# Mutating a nanobody against histidinol-phosphatase

## The starting design

The starting design was a 116-residue nanobody modeled against a bacterial histidinol-phosphatase, an enzyme of histidine biosynthesis.

Target sequence: MTDPTTETGETWLQERARVAEEIIRDAGAVALGYFDRLAELTVRSKGVQDVVSEADVAVEHLVKERLAQAFPHDAFLGEETGHADFPGSEGIWVVDPIDGTQPFVSGLRTWCVSVAYVRDGATVLGLVLNPAAGELFVGATDRPATLNGTEIHPSPATSVSEGLTFLGCSSRVGPEDVVPVLDRLMRAHGMFVRNGSGALGLCDVACGRLVGYVEPHINAWDCLGAVAVLEAAGARVSDYLTPETLLAGNKIIAATPAAYDELVSILG

Starting nanobody: QVQLVESGGGLVQPRGSLRLSCAASGFTIGNALVSWYRQAPGKEREMVSTILVVVNFTNYSDSVKGRFTISRDNAKNTVYLHMNSLKPEDTAVYYCNAWKGGENPWGQGTQVTVSS

Modelled complex:
């Protein structure tokens, strides 16, 4: 049956994908402007290994305001504004204005803007933009995953021993949650990477740069944009999303299909 | 002061139906993750159903899927549990819980008894 269409003849998902791409590119330009002037940036601590800058606040404000104008019946969940009050909603935008704030304030290029749309219990759209690298990942339930408009697919690797695995960790977990995972990965002859951006690491699995990604706990705004990209690319992803985990976070496993079960064992 | 008040429990025959209510005061339930739990005598408290109220995003335990429905009424600041096809093993005290950024109130519980 036909879906409701907009003025442009688009489905609700097509309209959201188009508008979100416009917004994320503008947001990325703002973030990159701050990145180019790091010496002038105000950085505040939110806790141990947890920082925020005026770039995070400016980018989140821009994205939130633009989405509210375009889709006033959608809800918003962002890292910096937290769980904001909502009217009744058809779906929820899940946004990390700068995934990889520590890399960002340190002058490393491994950071991104992440935008996801959750509706009917699924992440139906995700966009992840690395402005410093000029890379936009897009995934949605109605299309193949792309990087800068080119279709992407996970690696053909069959084991963690055939490439790199992103080992994610945050200040929310201790060594007892991470060191055993590293031990099991290395005993399986895998090698790890960690660049400080969960969304970029997950997108690197989707496009075949990495074999897998494992993290004991990751917040929804750090991963859901990339989850949509992973699923549209044909990668395997753990069951991340419930009402509880949207707010509290969850573990995540993502991998090229043939290596997924091995990573399940490695995470434990 | 935040509160949750459950109501609607009672005695019902097998295959019967009940509707439980969880009414919130002191905060807007529309911003909360609201869960129903139950505890039968001698057993641990278990999750029955949960809802992220703002977007009507729901989850159910396997034991109640297809029989129970969680729903919201934002105008009444209330979440409901619609319980159909009740079985004796559904007998328990039912508790409502809300999580809203740092606050995690519980109701006092309402008894549901399904005759054997």
């Amino acid at each position: 049956m036909t879906d409701p269409t907009t003025e442009t003849g688009e489905t609700w998902l097509q309209e959201r994908a188009r508008v979100a791409e416009e917004i994320i590119r503008d947001a990325g330009a703002v973030a990159l402007g701050y990145f180019d002037r790091l010496a002038e940036l105000t950085v505040r601590s939110k806790g141990v290994q947890d920082v925020v800058s005026e770039a995070d606040v400016a980018v989140e404000h821009l994205v939130k305001e633009r989405l509210a104008q375009a889709f006033p019946h959608d809800a918003f969940l962002g890292e910096e504004t937290g769980h904001a009050d909502f009217p009744g909603s058809e779906g929820i935008w899940v946004v990390d204005p700068i995934d990889g704030t520590q890399p960002f304030v340190s002058g490393l290029r491994t950071w991104c803007v992440s935008v996801a749309y959750v509706r009917d219990g699924a992440t139906v759209l995700g966009l992840v933009l690395n402005p410093a690298a000029g890379e936009l990942f897009v995934g949605a339930t109605d299309r193949p995953a792309t990087l800068n408009g080119t279709e992407i697919h996970p690696s053909p690797a069959t084991s963690v021993s055939e490439g790199l695995t992103f080992l994610g960790c945050s200040s929310r977990v201790g060594p007892e949650d991470v060191v055993p995972v590293l031990d099991r990965l290395m005993r399986a002859h895998g090698m790890f990477v960690r660049n400080g951006s969960g969304a970029l690491g997950l997108c690197d699995v989707a496009c075949g740069r990495l074999v897998g990604y494992v993290e004991p706990h990751i917040n929804a705004w750090d991963c859901l944009g990339a989850v949509a990209v992973l699923e549209a690319a044909g990668a395997r992803v753990s069951d991340y999303l419930t009402p509880e985990t949207l707010l509290a976070g969850n573990k995540i496993i993502a991998a090229t299909p043939a290596a997924y079960d091995e990573l399940v064992s490695i995470l434990g | 002061q935040v509160q949750l008040v459950e109501s609607g429990g009672g005695l019902v025959q097998p295959r019967g139906s009940l509707r439980l209510s969880c009414a919130a005061s002191g905060f807007t339930i529309g911003n909360a993750l609201v869960s129903w739990y139950r505890q039968a005598p001698g057993k641990e408290r278990e999750m029955v159903s949960t809802i992220l109220v703002v977007v009507n995003f729901t989850n159910y335990s396997d034991s109640v899927k297809g029989r129970f429905t969680i729903s919201r009424d934002n105008a009444k600041n209330t979440v409901y549990l619609h319980m159909n096809s009740l079985k004796p093993e559904d007998t328990a005290v039912y508790y409502c819980n809300a999580w809203k950024g740092g606050e995690n109130p519980w109701g006092q519980g309402t008894q549901v008894t399904v005759s054997s």

All structures here were computed, and every statement about binding is a prediction drawn from them, with nothing measured. Numbering runs sequentially along each chain and follows no antibody scheme.

The nanobody spanned two neighboring patches. At the first, Asn31 in its CDR1 loop hydrogen-bonded to the target's His83 and Asp85. In CDR2, Val54 lay against target Phe86, and Val55 against target Gly91 and Ile92.

The second patch ran from a target loop into a helix. Target Pro243 met nanobody Leu33, Thr50, Leu52, Phe57 and Asn59, with Phe57 also reaching target Gly121, Leu241, Thr242 and Leu246. On the helix, Glu244 met nanobody Leu33 and Thr50, Leu246 and Leu247 met nanobody Leu52, and Leu247 also touched Trp99 of CDR3.

Each trial mutated the working design, the best nanobody up to that point, and was compared with it.

## Trial 1: Val55 to Ile

Val55, resting on target Gly91 and Ile92, was changed to Ile. Predicted affinity increased, and the mutation was kept. Ile55 retained both contacts and added target Ser89 and Glu90, while nanobody Val54 gained a backbone-to-backbone hydrogen bond with Ser89. Isoleucine is branched like valine but one carbon larger, which probably let it cover more of this loop.

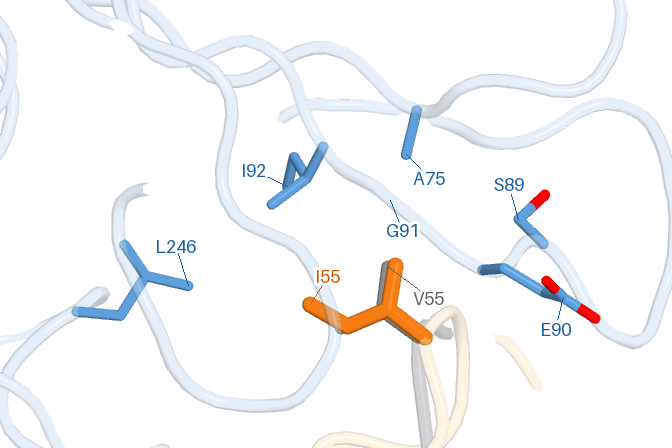
Val55 to Ile near target Ser89, Glu90, Gly91 and Ile92, with the old side chain gray, the new one orange and target residues blue. Throughout, dashed lines are the polar contacts of just the one model drawn; some don't hold up in repeat predictions, and the text doesn't count them.

## Trial 2: Ile55 to Asn

Ile55, now lying along target Ser89 through Ile92, was replaced by Asn. The result was a large predicted loss, with no reliable placement of the nanobody. Asparagine is similar in size but polar, and its amide was probably a poor partner for the hydrocarbon of target Ile92.

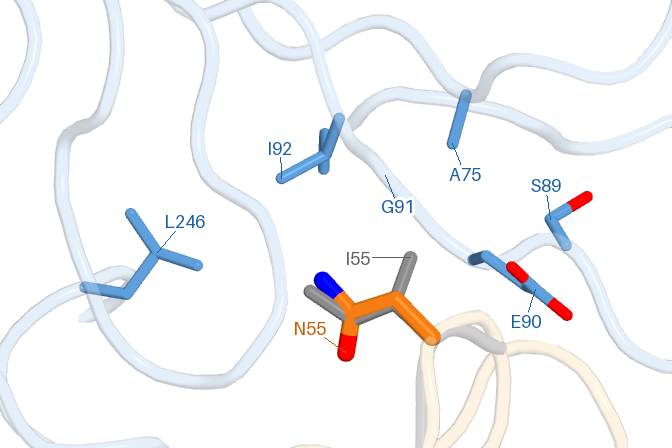
Ile55 to Asn, overlaid on the earlier pose, near target Ser89, Gly91 and Ile92.

## Trial 3: Gly30 to Ser and Lys100 to Val

Neither Gly30 in CDR1 nor Lys100 in CDR3 touched the target consistently, and they became Ser and Val. Predicted binding was improved, so both joined the working design. The new residues made no lasting contact either. The contacts therefore did not explain the gain, and neither mutation could be credited alone.

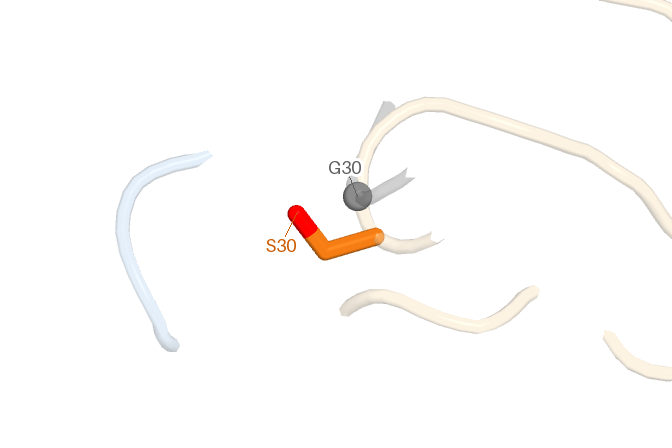
Gly30 to Ser, with no target residue close enough to draw.

## Trial 4: Val54 to Thr and Gly101 to Ser

Val54, against target Phe86, became Thr, while Gly101, which had no regular target partner, became Ser. The pair was predicted to destabilize the complex and was dropped. Thr54 only grazed Phe86 and nearby residues, and Ser101 stayed uninvolved, although nanobody Asn31 gained a backbone hydrogen bond to target His83. Trading a methyl for a hydroxyl may have loosened the contact with the aromatic ring, but Ser101 could also have contributed.

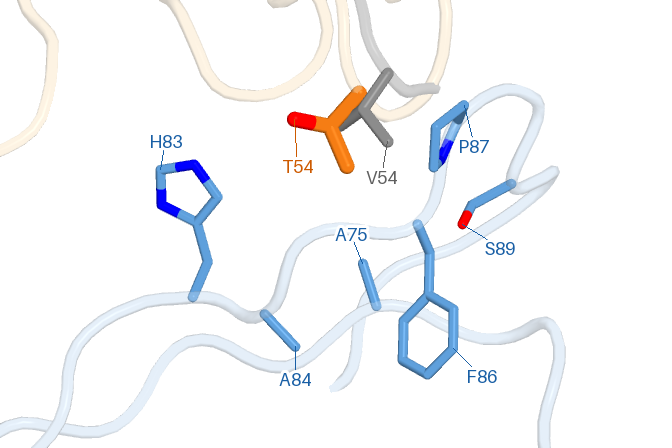
Val54 to Thr near target Ala75, His83, Phe86 and Ser89.

## Trial 5: Leu33 to Gly and Trp99 to Leu

Leu33, which by now bridged target Pro243, Glu244 and Leu247, was changed to Gly. Trp99, no longer in consistent contact, was changed to Leu. Predicted affinity decreased. Leu99 reached target Leu247, but Gly33 kept only a faint touch on that residue. The new contact apparently could not offset the missing side chain at 33.

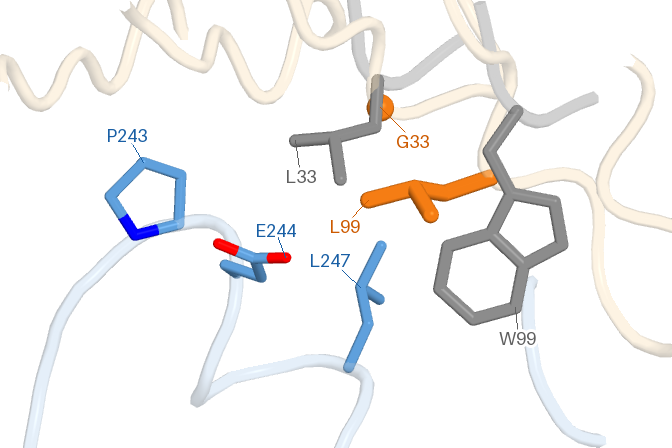
Leu33 to Gly and Trp99 to Leu beside target Pro243, Glu244 and Leu247.

## Trial 6: Ser35 to Leu and Ile55 to Val

Ser35, with no persistent target contact, became Leu, and Ile55, along target Ser89 through Ile92, returned to Val. Predicted binding was greatly reduced. Val55 held Ser89 and Gly91 but lost Glu90 and Ile92, and Leu35 found no partner. Nanobody Asn31 again gained its bond to target His83. The shorter reach at 55 fit the lesson of trial 1, though the bulkier Leu35 may also have disturbed the nanobody itself.

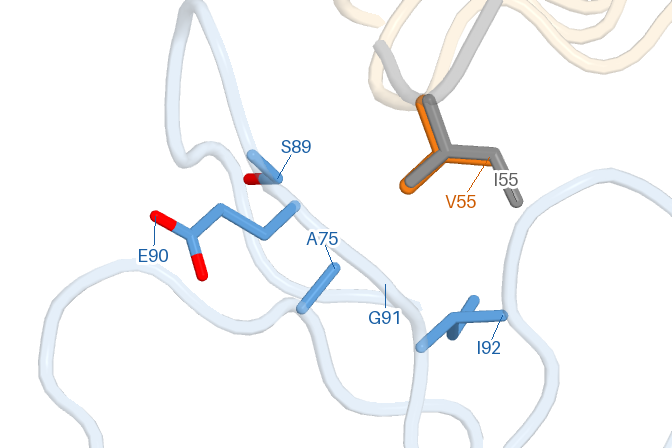
Ile55 to Val near target Ser89, Glu90, Gly91 and Ile92.

## Trial 7: Ile55 to Gln

Glutamine replaced Ile55 on the same target stretch, Ser89 through Ile92. This was predicted to be highly damaging. Gln55 touched only Gly91 and Ile92, and contacts shifted elsewhere. Nanobody Leu52 met target Phe86, Val54 met target Gly88, and Asn59 hydrogen-bonded to target Glu244, while Leu33 lost target Glu244 and Leu247. The polar side chain seemed to seat the nanobody less well despite these additions.

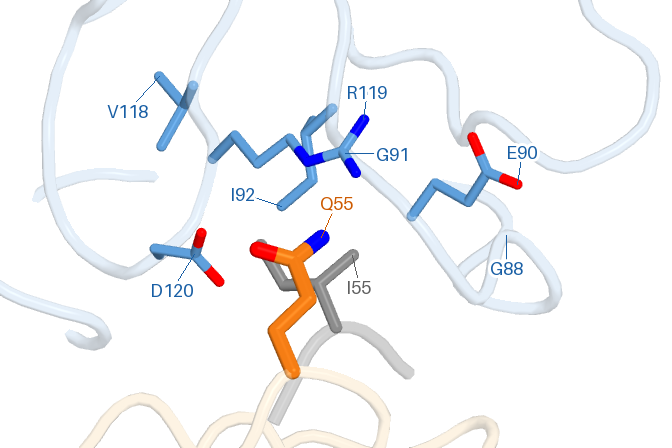
Ile55 to Gln near target Gly88, Glu90, Gly91 and Ile92.

## Trial 8: Thr58 to Ile and Asn59 to Pro

In CDR2, Thr58 brushed target Pro243, and Asn59 lay against target Thr242 and Pro243. They became Ile and Pro. Predicted affinity decreased sharply, and the binding position became uncertain. Proline restricts the backbone and lacks an amide hydrogen, so it may have distorted this segment, although its effect was not separated from that of Ile58.

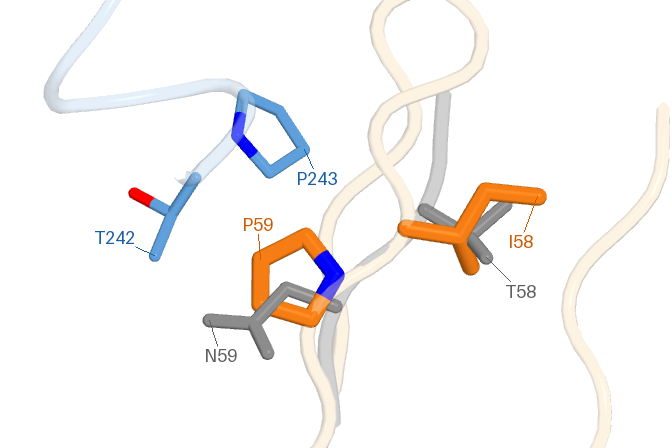
Thr58 to Ile and Asn59 to Pro, overlaid on the earlier pose, beside target Thr242 and Pro243.

## Trial 9: Trp99 to Lys and Gly102 to Asp

Trp99 and Gly102, both in CDR3 and without lasting target contacts, became Lys and Asp. The pair was predicted to be advantageous and was carried forward. Neither new residue engaged the target consistently, and nanobody Asn59 lost target Thr242. Charged side chains often suit exposed loops, but the contacts offered no explanation for the gain.

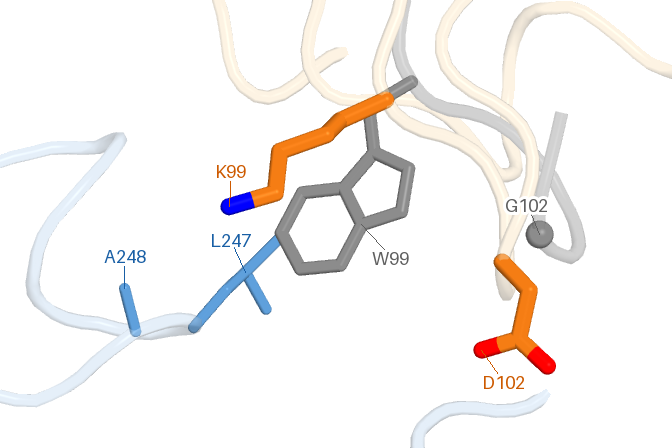
Trp99 to Lys and Gly102 to Asp, shown with target Leu247 and Ala248.

## Trial 10: Leu33 to Ala and Ile55 to Val

Leu33, spanning target Pro243, Glu244 and Leu247, became Ala. Ile55, which in this working design touched target Gly91 and Ile92, became Val. A large predicted loss followed. Val55 kept both partners and nanobody Asn59 regained target Thr242, but Ala33 merely skimmed Leu247. Shortening residue 33 probably left a gap, with the smaller residue at 55 likely adding to the cost.

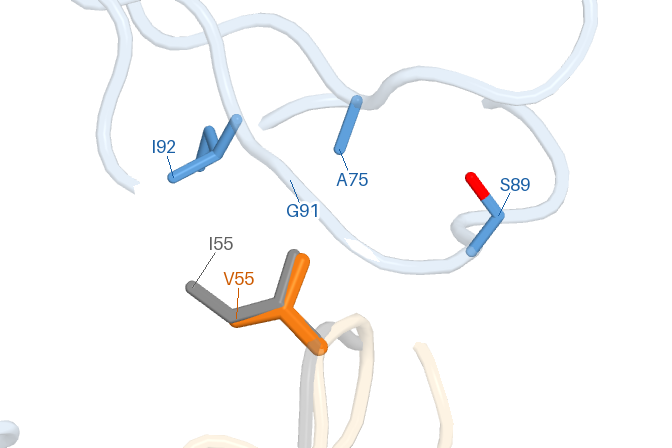
Ile55 to Val near target Ala75, Ser89, Gly91 and Ile92.

## Trial 11: Phe57 to Trp

Phe57, nestled among target Gly121, Leu241, Thr242 and Pro243, was changed to Trp. The mutation was predicted to destabilize the complex strongly. Trp57 kept all those partners and added target Val118 and Leu246, so the contacts alone did not account for the loss. The larger ring may have crowded the site, since touching more residues need not mean fitting better.

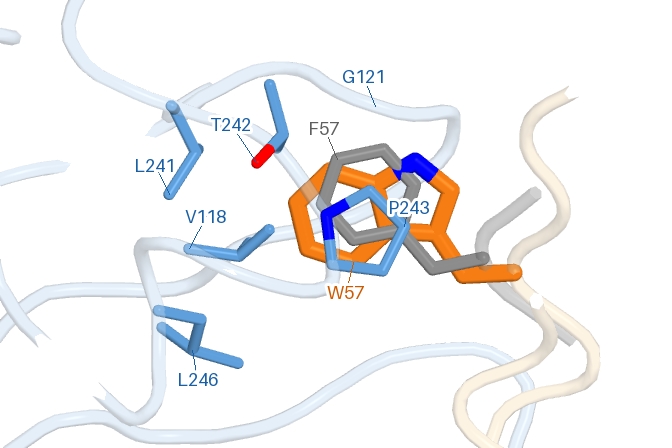
Phe57 to Trp among target Val118, Gly121, Leu241, Pro243 and Leu246.

## Trial 12: Thr28 to Glu and Leu33 to Lys

Thr28 in CDR1 had no regular target partner, whereas Leu33 lay across target Pro243, Glu244 and Leu247. They became Glu and Lys. Predicted binding fell steeply, leaving no dependable model of the complex. Lysine might seem a match for Glu244, but its charge would also lie near the nonpolar Pro243 and Leu247. That mismatch was a plausible cause, though Glu28 could not be excluded.

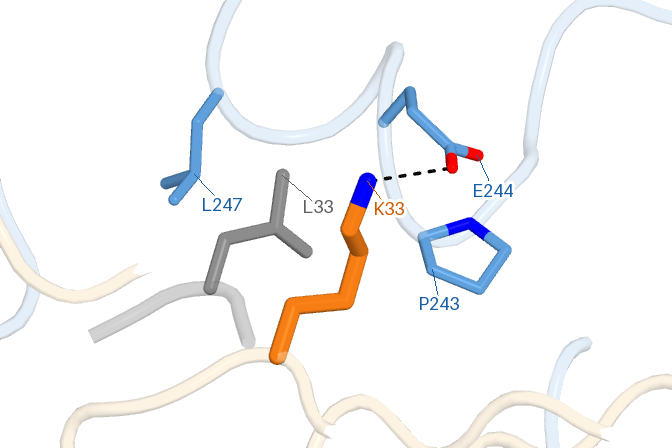
Leu33 to Lys beside target Pro243, Glu244 and Leu247.

## Trial 13: Ile55 to Glu and Phe57 to Val

Ile55, on target Gly91 and Ile92, became Glu, and Phe57, on target Gly121 and Leu241 through Pro243, became Val. Together they were predicted to be severely damaging. The nanobody had no well-defined position, perhaps because one nonpolar contact had acquired a charge while the other had lost its ring.

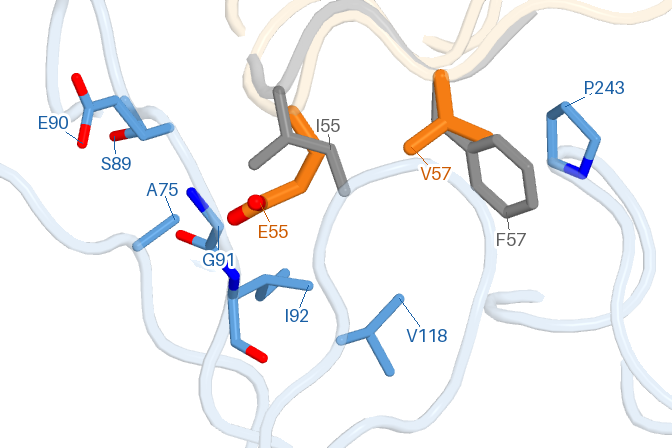
Ile55 to Glu and Phe57 to Val, overlaid on the earlier pose, near target Gly91, Ile92 and Pro243.

## Trial 14: Ile55 to Ser

Serine took the place of Ile55 against target Gly91 and Ile92. Predicted affinity decreased greatly. Ser55 reached only Ile92, suggesting that a small polar side chain covered too little of this surface.

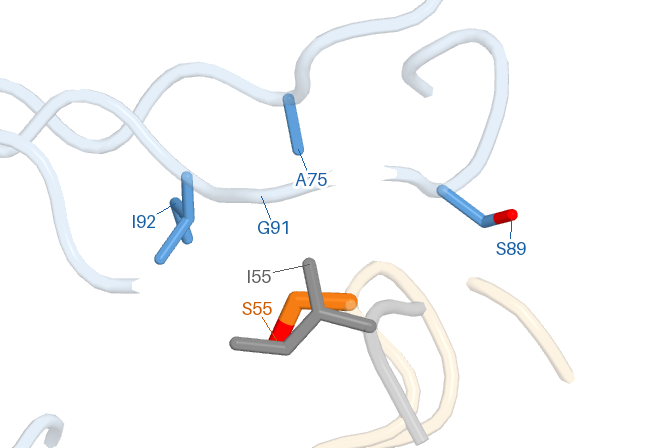
Ile55 to Ser near target Ser89, Gly91 and Ile92.

## Trial 15: Ser30 to Glu and Ile55 to Lys

Ser30, without a stable target contact, became Glu, and Ile55, against target Gly91 and Ile92, became Lys. The predicted loss was large, and the nanobody could not be placed with confidence. A charge at 55 probably suited the site no better than the neutral polar residues had, although Glu30 may have shared responsibility.

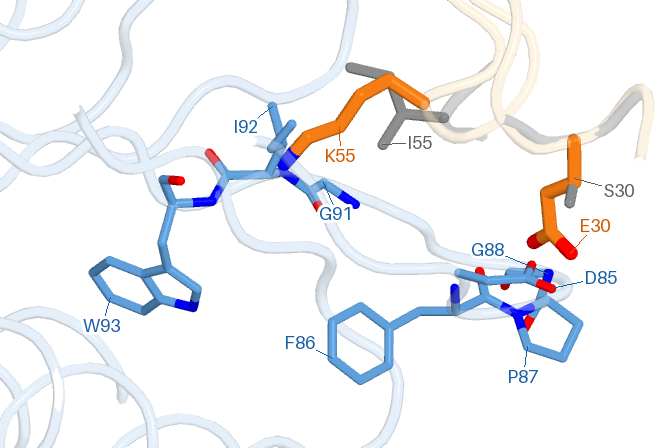
Ser30 to Glu and Ile55 to Lys, overlaid on the earlier pose, near target Asp85, Phe86, Gly91 and Ile92.

## Trial 16: Val54 to Tyr and Phe57 to Asn

Val54, beside target Phe86, became Tyr, while Phe57, against target Gly121 and Leu241 through Pro243, became Asn. Predicted binding was much reduced, and no credible arrangement emerged. Tyrosine may have been too bulky at 54, asparagine too small and polar at 57, or both.

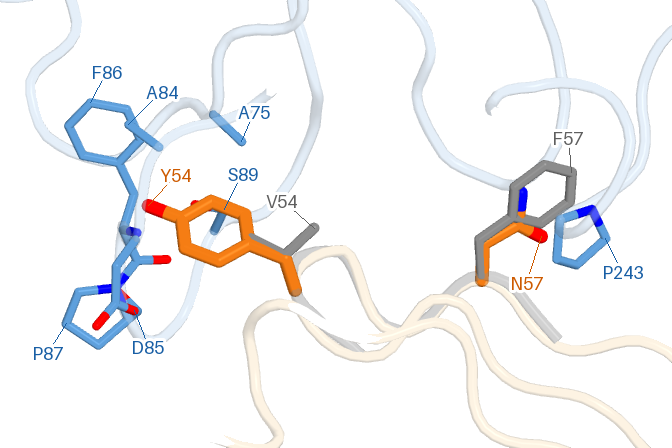
Val54 to Tyr and Phe57 to Asn, overlaid on the earlier pose, near target Phe86, Ser89 and Pro243.

## Trial 17: Ile55 to Asp and Phe57 to Pro

Ile55, on target Gly91 and Ile92, became Asp, and Phe57, on target Gly121 and Leu241 through Pro243, became Pro. The complex was predicted to be heavily destabilized, and its geometry was unresolved. A charge beside Ile92, a missing ring and a constrained CDR2 backbone could each have contributed.

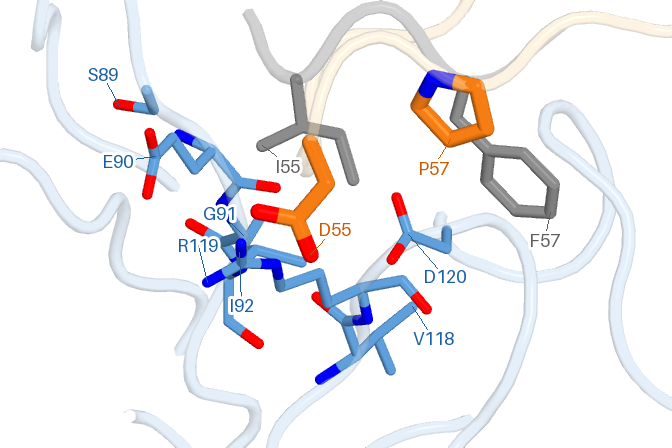
Ile55 to Asp and Phe57 to Pro, overlaid on the earlier pose, near target Gly91, Ile92 and Val118.

## The final design

The best design came from trial 9 and carried Gly30 to Ser, Val55 to Ile, Trp99 to Lys, Lys100 to Val and Gly102 to Asp. Its predicted binding was greatly improved over the start, although the modeled interface was only moderately confident.

Final nanobody: QVQLVESGGGLVQPRGSLRLSCAASGFTISNALVSWYRQAPGKEREMVSTILVVINFTNYSDSVKGRFTISRDNAKNTVYLHMNSLKPEDTAVYYCNAKVGDENPWGQGTQVTVSS

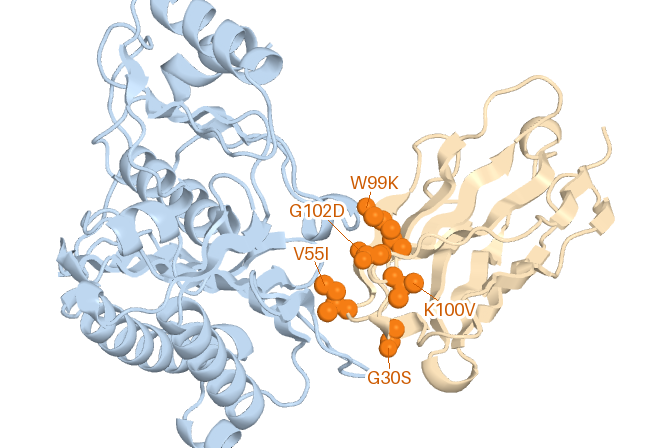
The final complex, with the target pale blue, the nanobody pale orange and side chains that differ from the start as orange spheres.

## What this target wants from a binder

The predictions favored closely fitted nonpolar side chains, mostly in CDR2. The clearest case was nanobody position 55, against target Gly91 and Ile92, where Ile outperformed Val, Asn, Gln and Ser in single mutations. At 57, Phe suited the site formed by target Gly121, Leu241, Thr242 and Pro243, and even the aromatic Trp brought a large predicted loss.

Paired mutations gave less direct support for Leu33 across target Pro243, Glu244 and Leu247, and for a compact, nonpolar Val54 against target Phe86. Nanobody Thr50 and Asn59 also touched target Pro243, and Asn31 supplied a backbone hydrogen bond with target His83. The retained changes at 30, 99, 100 and 102 came with predicted gains but no consistent contacts, so they taught no rule about the target's surface.

The predictions argued against polar or charged residues at 55 and a larger ring at 57. More tentatively, they disfavored small or charged residues at 33, loss of the ring at 57, and proline at 57 or 59.